# A nanobody interface on the helices of Mediator subunit 21

The surface that this nanobody (VHH) covers is helical and rich in acidic side chains, with a small nonpolar patch of alanine and valine set among them. It belongs to a Variovorax protein annotated as Mediator of RNA polymerase II transcription subunit 21. All structures and outcomes here are computed, so every statement about binding is a prediction drawn from a modelled interface, not a measurement.

Target sequence: MAGQTSTPPRDKTSLDRTLQKSEEVAADVQRASDNLAVVSTVLEQELPDEIQVGEVAQAIEHTNQLEEKLAKSAEKLAEVNAALSEEIEKRLEATAERDASHALAEKLKAKIRTNDSD

Starting nanobody: EVQLVESGGGLVQAGGSLRLSCAASGFTGSIVLMDWYRQAPGKQRVVVARVGSTGKTRFSNSVKGRFTISRDNAKNTVYLQMNSLKPEDTAVYYCAALELPADFTFVAYWGQGTQVTVSS

This is the structural model for those sequences.
């Protein structure tokens, strides 16, 4: 029977994959923030105070600002991912309730047919 | 071998306080950052607080003003003071340490986590 094979339910699987990718992006952004924090901390520790002036000081401060922006972005992505996860759970619950109602309705229809035949 | 051991978690009522500790041992290099992450059930692990070796701190927006972080370099221990706790702070809290090895591969070490539960 050619052409009868179907793929898994696309909406549910697609949302799970999208959430997973979004979580990977959030983790990547947090790792980038961590790396910038390590770099700026090492520079502040290893460079003499008299060198940490002018353009060098501005570069270190810019690195700290970028690190903070990335950390805030990762936090916002995590909030988005949490909201998406909750929406997926709500849709799974609604689908389960609909499937249960449908199954009950089919059983009632079968009982009505059996009783009518008698 | 590198080990991070968290302690101080528990059950607390909303509005209450807890102090978490993370003792680090076995490092051969310099610990550049020590962080606290948390992970609520079904959610991603996210950073909530950070302290660098210079003493510079950072906090997520969700905990600013309520949490403080400190580091005792002599004991290789980081502390998270959590005040004004809310039910949404309920999570497993993980300590992480970032070391800068000579080959520029940034290495993160993780503790096993300590549960914090905030009841309403």
């Amino acid at each position: 029977m050619a052409g009868q094979t179907s793929t898994p339910p696309r909406d549910k699987t697609s949302l799970d994959r999208t959430l997973q990718k979004s979580e990977e992006v959030a983790a990547d952004v947090q790792r980038a923030s961590d790396n910038l924090a390590v770099v700026s901390t090492v520079l502040e520790q290893e460079l003499p105070d008299e060198i940490q002036v002018g353009e060098v000081a501005q570069a270190i401060e810019h690195t700290n600002q970028l690190e903070e922006k990335l950390a805030k972005s990762a936090e916002k992505l995590a909030e988005v991912n949490a909201a998406l996860s909750e929406e997926i759970e709500k849709r799974l619950e609604a689908t389960a309730e609909r499937d249960a109602s449908h199954a009950l309705a089919e059983k009632l229809k079968a009982k009505i047919r059996t009783n009518d035949s008698d | 071998e590198v080990q991070l051991v968290e302690s101080g978690g528990g059950l607390v009522q909303a509005g209450g306080s807890l102090r978490l500790s993370c003792a680090a041992s076995g490092f051969t290099g310099s610990i550049v950052l020590m962080d606290w992450y948390r992970q609520a059930p079904g959610k991603q692990r996210v950073v909530v607080a950070r302290v660098g070796s210079t003493g510079k701190t950072r906090f997520s927006n969700s905990v600013k003003g309520r949490f403080t972080i400190s580091r005792d370099n002599a004991k290789n221990t980081v502390y998270l003071q959590m005040n004004s706790l809310k039910p949404e702070d309920t999570a497993v809290y993980y300590c992480a340490a970032l070391e800068l090895p000579a080959d520029f591969t940034f290495v993160a070490y993780w503790g096993q986590g300590t549960q914090v539960t905030v009841s309403s």

Residues are numbered sequentially along each chain, not by an antibody scheme. Initially, the target patch formed by Ala37, Val38, Thr41 and Val42 lies against the binder's Val32 and Leu33 in CDR1 and Leu98, Leu100 and Phe106 in CDR3. Arginines in CDR2 meet the target's Asp34 and Glu67. Each mutant is made from, and compared with, the reference, meaning the best design so far.

## The basic side chains of CDR2

The mutant R50S+K56R ranks lower than the starting design. In the reference, binder Arg50 forms salt bridges with target Asp34 and Glu67, while binder Lys56 hydrogen-bonds to target Asn64. The mutant cannot be placed reliably on the target, and the pair does not reveal which swap is responsible.

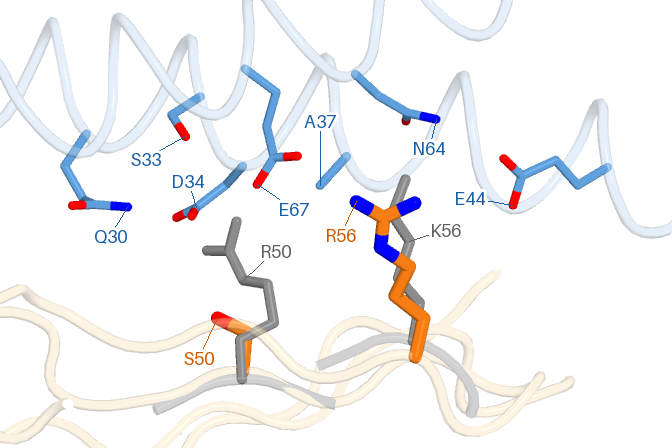
R50S+K56R is laid onto the earlier design's pose, with old side chains in gray, new ones in orange and target residues, including Asp34, Asn64 and Glu67, in blue. In every panel, a dashed line is a polar contact in that particular model; only those that persist from model to model count as bonds in the text.

On its own, R50S is also disfavored by the calculation. No dependable pose emerges, but serine is short and neutral, so the likely cost is the loss of arginine's reach to target Asp34 and Glu67.

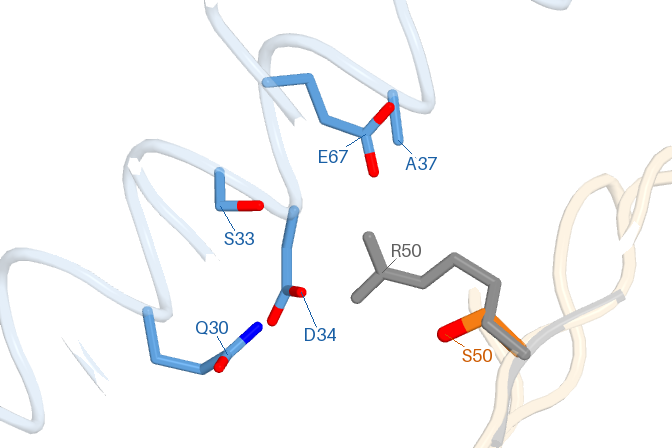
R50S is overlaid on the earlier pose near target Ser33, Asp34, Ala37 and Glu67.

R58I+F106L is expected to be a weaker binder. In the reference, binder Arg58 lies along target Glu67 and Glu68, pairing its charge with the former, and binder Phe106 rests on target Asn35 and Val38. Losing either the charge or the ring could matter, and the mutant's placement is too uncertain to say more.

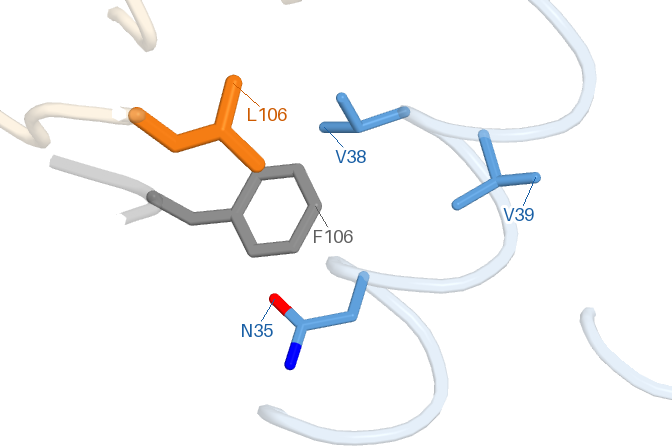
The F106L swap is superimposed on the earlier pose beside target Asn35, Val38 and Val39.

## CDR1 and CDR3 around the valine patch

F106H ranks higher and becomes the reference. Where phenylalanine rests on target Asn35 and Val38, histidine only grazes Arg31, Asp34 and Asn35, and elsewhere the binder's framework Gln44 gains contact with target Ala78. A polar ring may suit this polar edge of the patch, but such light contacts do not clearly explain the gain.

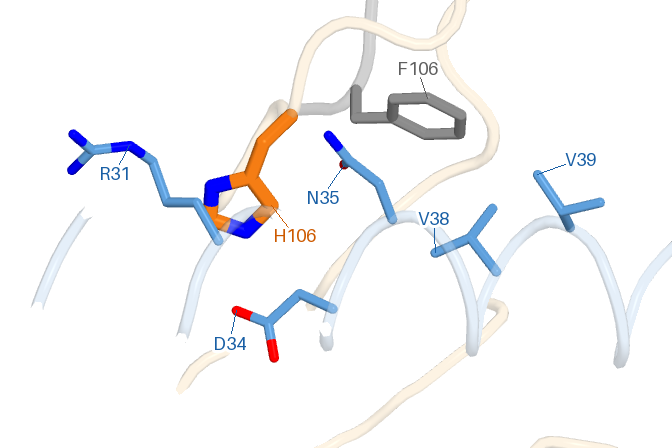
F106H is shown with target Arg31, Asp34, Asn35 and Val38.

The calculation strongly disfavors V32S. The CDR1 valine sits against target Val38 and Thr41, whereas the serine mutant has no trustworthy pose. A small polar side chain probably covers too little of this surface.

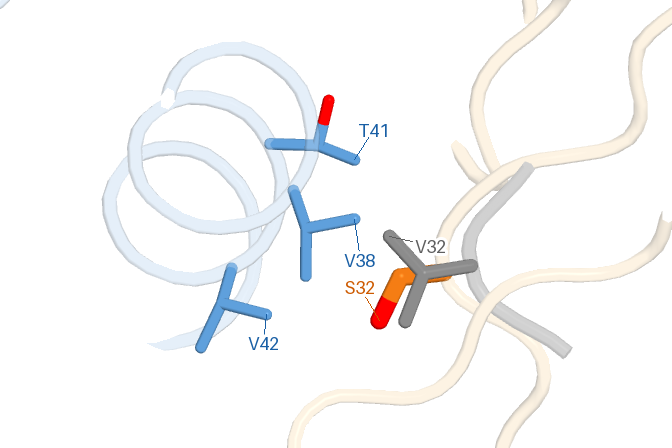
V32S appears beside target Val38, Thr41 and Val42.

V32Y+L98K is expected to be a stronger binder, and both swaps join His106 in the reference. Binder Tyr32 lies over target Thr41 and Val42 and reaches Glu46 with a hydrogen bond that valine cannot make. Binder Lys98 retains leucine's contact with target Asp34 and Val38 and adds a salt bridge to Asp34, as suits a hydrocarbon stem with a charged tip. Either swap, or both, may account for the gain.

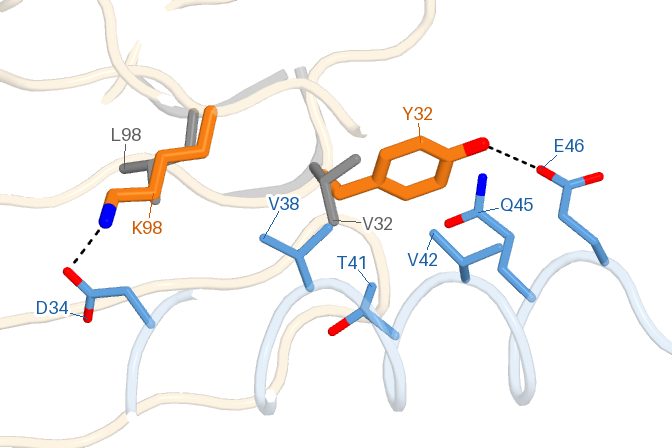
V32Y+L98K is shown with target Asp34, Val38, Thr41, Val42 and Glu46.

## The margins of the patch

S53V leaves the ranking essentially unchanged and is not carried forward. In CDR2, serine's hydrogen bond to target Gln45 gives way to valine's packing against the same residue, and binder Lys56 gains a salt bridge to target Glu44. These changes may roughly cancel.

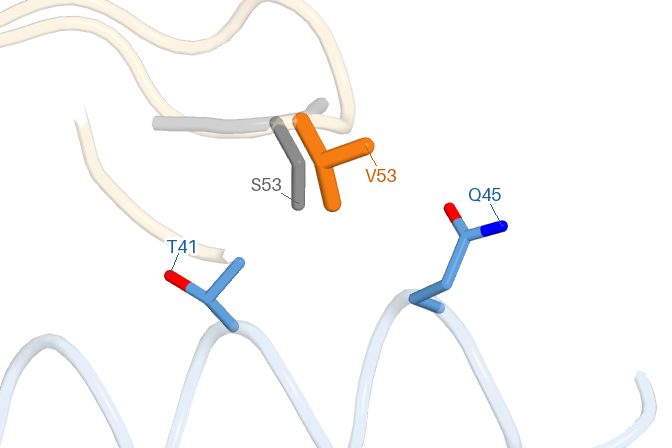
S53V is drawn next to target Thr41 and Gln45.

E99L ranks about level with the reference, which is retained. Glutamate and leucine alike only brush target Val38 from this CDR3 position, which probably explains the indifference to charge. Binder Gln44 picks up contact with target Ala78, to no evident benefit.

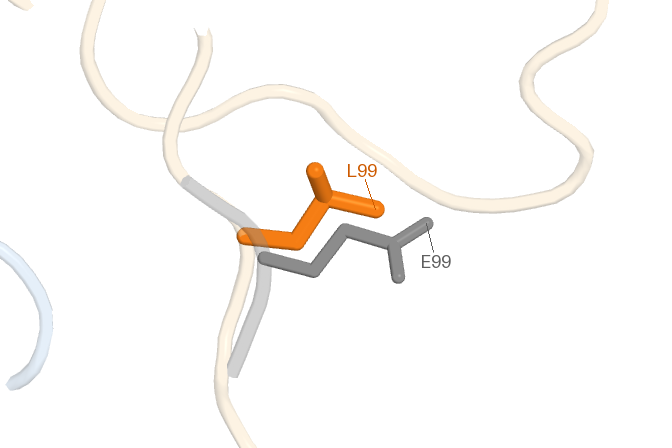
E99L is shown with no target residue close enough to be drawn.

## CDR1 along the helix

Y32F ranks far lower. Phenylalanine still covers target Thr41 and Val42 and also touches Gln45, but it cannot hydrogen-bond to Glu46. Since the swap removes only a hydroxyl, that bond appears to be a major part of tyrosine's contribution. A new salt bridge from binder Lys56 to target Glu44 does not compensate.

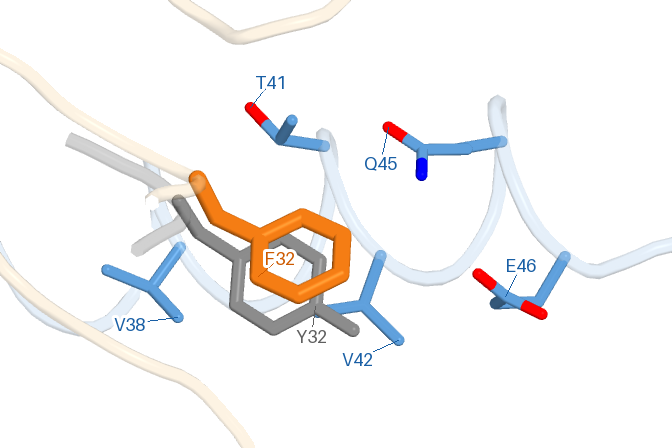
Y32F is seen against target Thr41, Val42, Gln45 and Glu46.

Y32G+L33H is expected to be a much weaker binder. Glycine removes the side chain that reaches target Glu46, and histidine puts a polar ring where leucine meets target Ala37 and Val38. Both could disturb the fit of CDR1, although no reliable pose is available to show how.

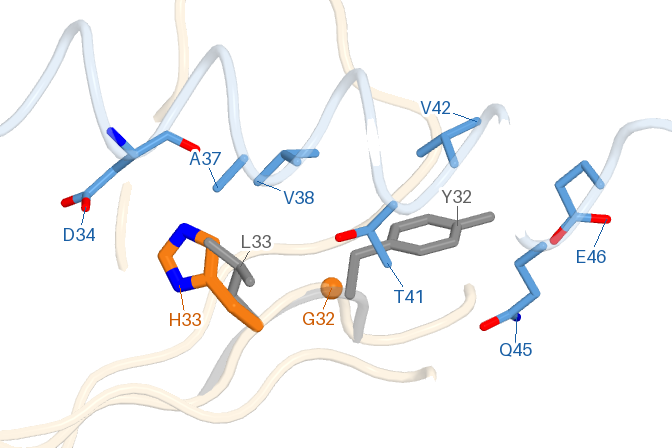
Y32G+L33H is laid onto the earlier pose near target Ala37, Val38, Thr41 and Glu46.

Y32R+K56D is heavily disfavored by the calculation. Arginine could in principle pair with target Glu46, but lacks tyrosine's ring for covering Thr41 and Val42. Binder Lys56 only skims target Asn64 in the reference, yet an aspartate there brings negative charge toward an acidic surface. With the mutant's pose unresolved, neither explanation can be singled out.

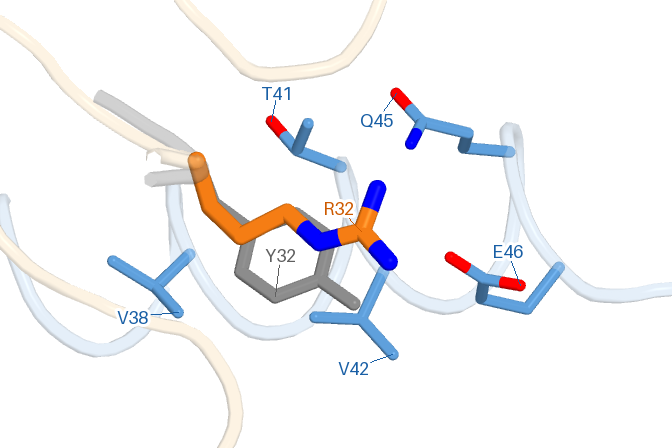
The Y32R swap is overlaid on the earlier pose with target Thr41, Val42 and Glu46.

## Nonpolar and acidic contacts across the loops

With L100E, the design ranks lower. The CDR3 leucine covers target Val38 and Val42, whereas glutamate scarcely reaches Val42, and binder Phe104 loses its contact with target Val39. A carboxylate seems a poor partner for these valines, even though the salt bridge between binder Lys56 and target Glu44 appears again.

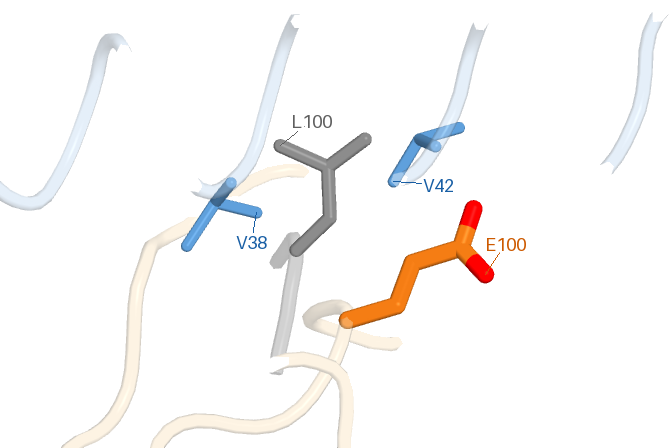
L100E is shown beside target Val38 and Val42.

Much weaker binding is predicted for R58D. In the current reference, binder Arg58 forms salt bridges with target Glu67 and Glu68. The mutant has no credible placement, plausibly because reversing the charge turns attraction into repulsion.

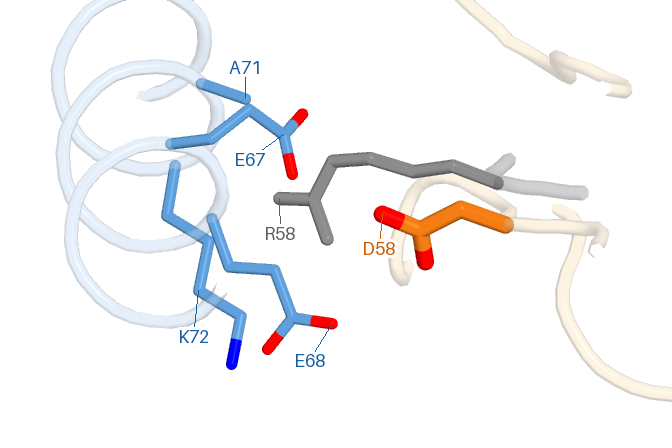
R58D appears with target Glu67, Glu68, Ala71 and Lys72.

Y32H is disfavored by the calculation. Histidine keeps contact with target Val42 but gives up Thr41 and the bond to Glu46. Elsewhere, binder Asn61 loses its backbone hydrogen bond to target Glu75, and binder Lys56 pairs with target Glu44. The result again points to tyrosine's reach, though the contacts do not explain why histidine costs less than phenylalanine.

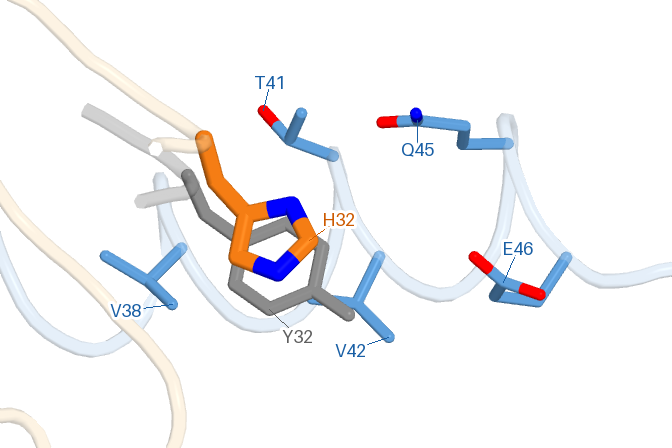
Y32H is drawn with target Thr41, Val42, Gln45 and Glu46.

R50S+F104L ranks far below the reference. It removes the arginine that lies against target Asp34 and Ala37 and bridges Asp34 and Glu67, along with the CDR3 ring that touches target Val39. Its pose is undetermined. The earlier result for R50S alone suggests that this swap contributes, but the share of F104L is unknown.

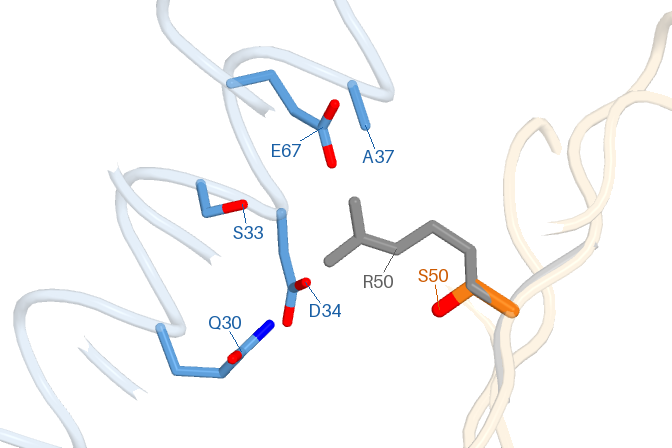
The R50S swap is superimposed on the earlier pose among target Asp34, Ala37 and Glu67.

## The centre of the patch and its neighbours

L33G is expected to bind far more weakly. Binder Leu33 sits on target Ala37 and Val38, and the glycine mutant finds no convincing pose. Removing the side chain probably leaves a gap and may also loosen CDR1.

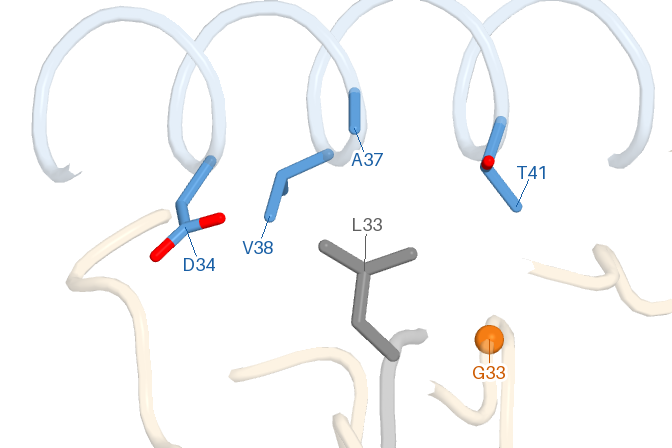
L33G is shown near target Asp34, Ala37, Val38 and Thr41.

The calculation strongly disfavors Y32F+L100K. The pair removes the hydroxyl that bonds to target Glu46 and puts a charge where leucine covers target Val38 and Val42. No reliable pose results, and because Y32F alone already ranks far lower, little can be concluded about the lysine.

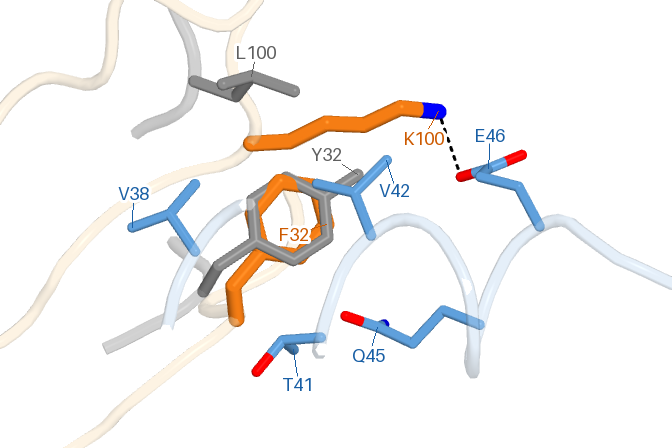
Y32F+L100K is seen with target Val38, Thr41, Val42 and Glu46.

L33E+H106F ranks higher and becomes the reference. Binder Glu33 preserves leucine's contact with target Ala37 and Val38 and adds a hydrogen bond to Thr41. The restored Phe106 lies against target Asp34, Asn35 and Val38, where histidine in the preceding reference has no steady contact.

Further away, binder Val47 and Lys56 gain hydrogen bonds to target Gln30 and Ser40, respectively, and binder Arg50 settles against target Glu67, while the bond from binder Asn61 to target Glu75 is lost. Neither swap can take sole credit. Given the earlier preference for histidine at position 106, either that preference depends on the surrounding residues or Glu33 outweighs the cost of reversing it.

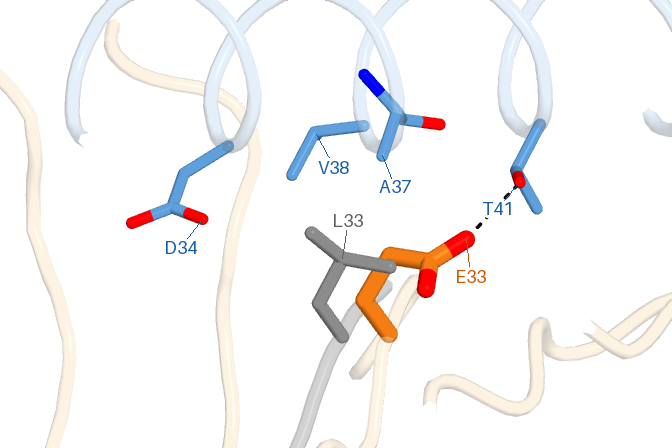
The L33E swap is drawn beside target Asp34, Ala37, Val38 and Thr41.

## The interface as a whole

The best design of the series carries V32Y+L33E+L98K relative to the start. It ranks far higher than the starting nanobody, and its interface is predicted with moderate confidence.

Final nanobody: EVQLVESGGGLVQAGGSLRLSCAASGFTGSIYEMDWYRQAPGKQRVVVARVGSTGKTRFSNSVKGRFTISRDNAKNTVYLQMNSLKPEDTAVYYCAAKELPADFTFVAYWGQGTQVTVSS

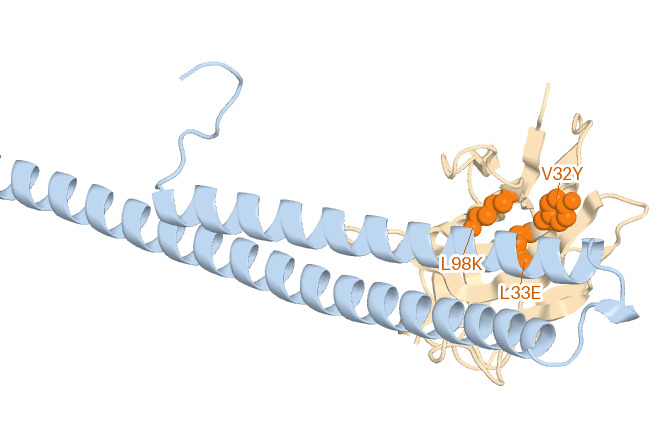
The whole final complex is shown with the target in pale blue, the binder in pale orange and the side chains that differ from the start as orange spheres.

The predictions favor a binder that covers the target's nonpolar patch while reaching the polar groups around it. At binder position 32, tyrosine does both, with its ring on target Thr41 and Val42 and its hydroxyl at Glu46. Binder position 33 appears to need enough side chain to cover target Ala37 and Val38, as leucine and glutamate do, and position 100 favors leucine over glutamate against the valines. The choice between histidine and phenylalanine at binder position 106 remains open, while positions 53 and 99 tolerate the swaps tried.

Toward the target's Asp34, Glu67 and Glu68, the calculations favor long, positively charged side chains: binder Arg50 and Arg58, and possibly Lys98, whose effect is never isolated. They disfavor serine at binder position 50, charge reversal at 58, very small residues at 32 or 33, and rings at 32 that lack tyrosine's hydroxyl. Negative charge is not excluded by this acidic target, but it seems to fit the patch only where the side chain keeps its packing and finds a hydrogen-bond partner.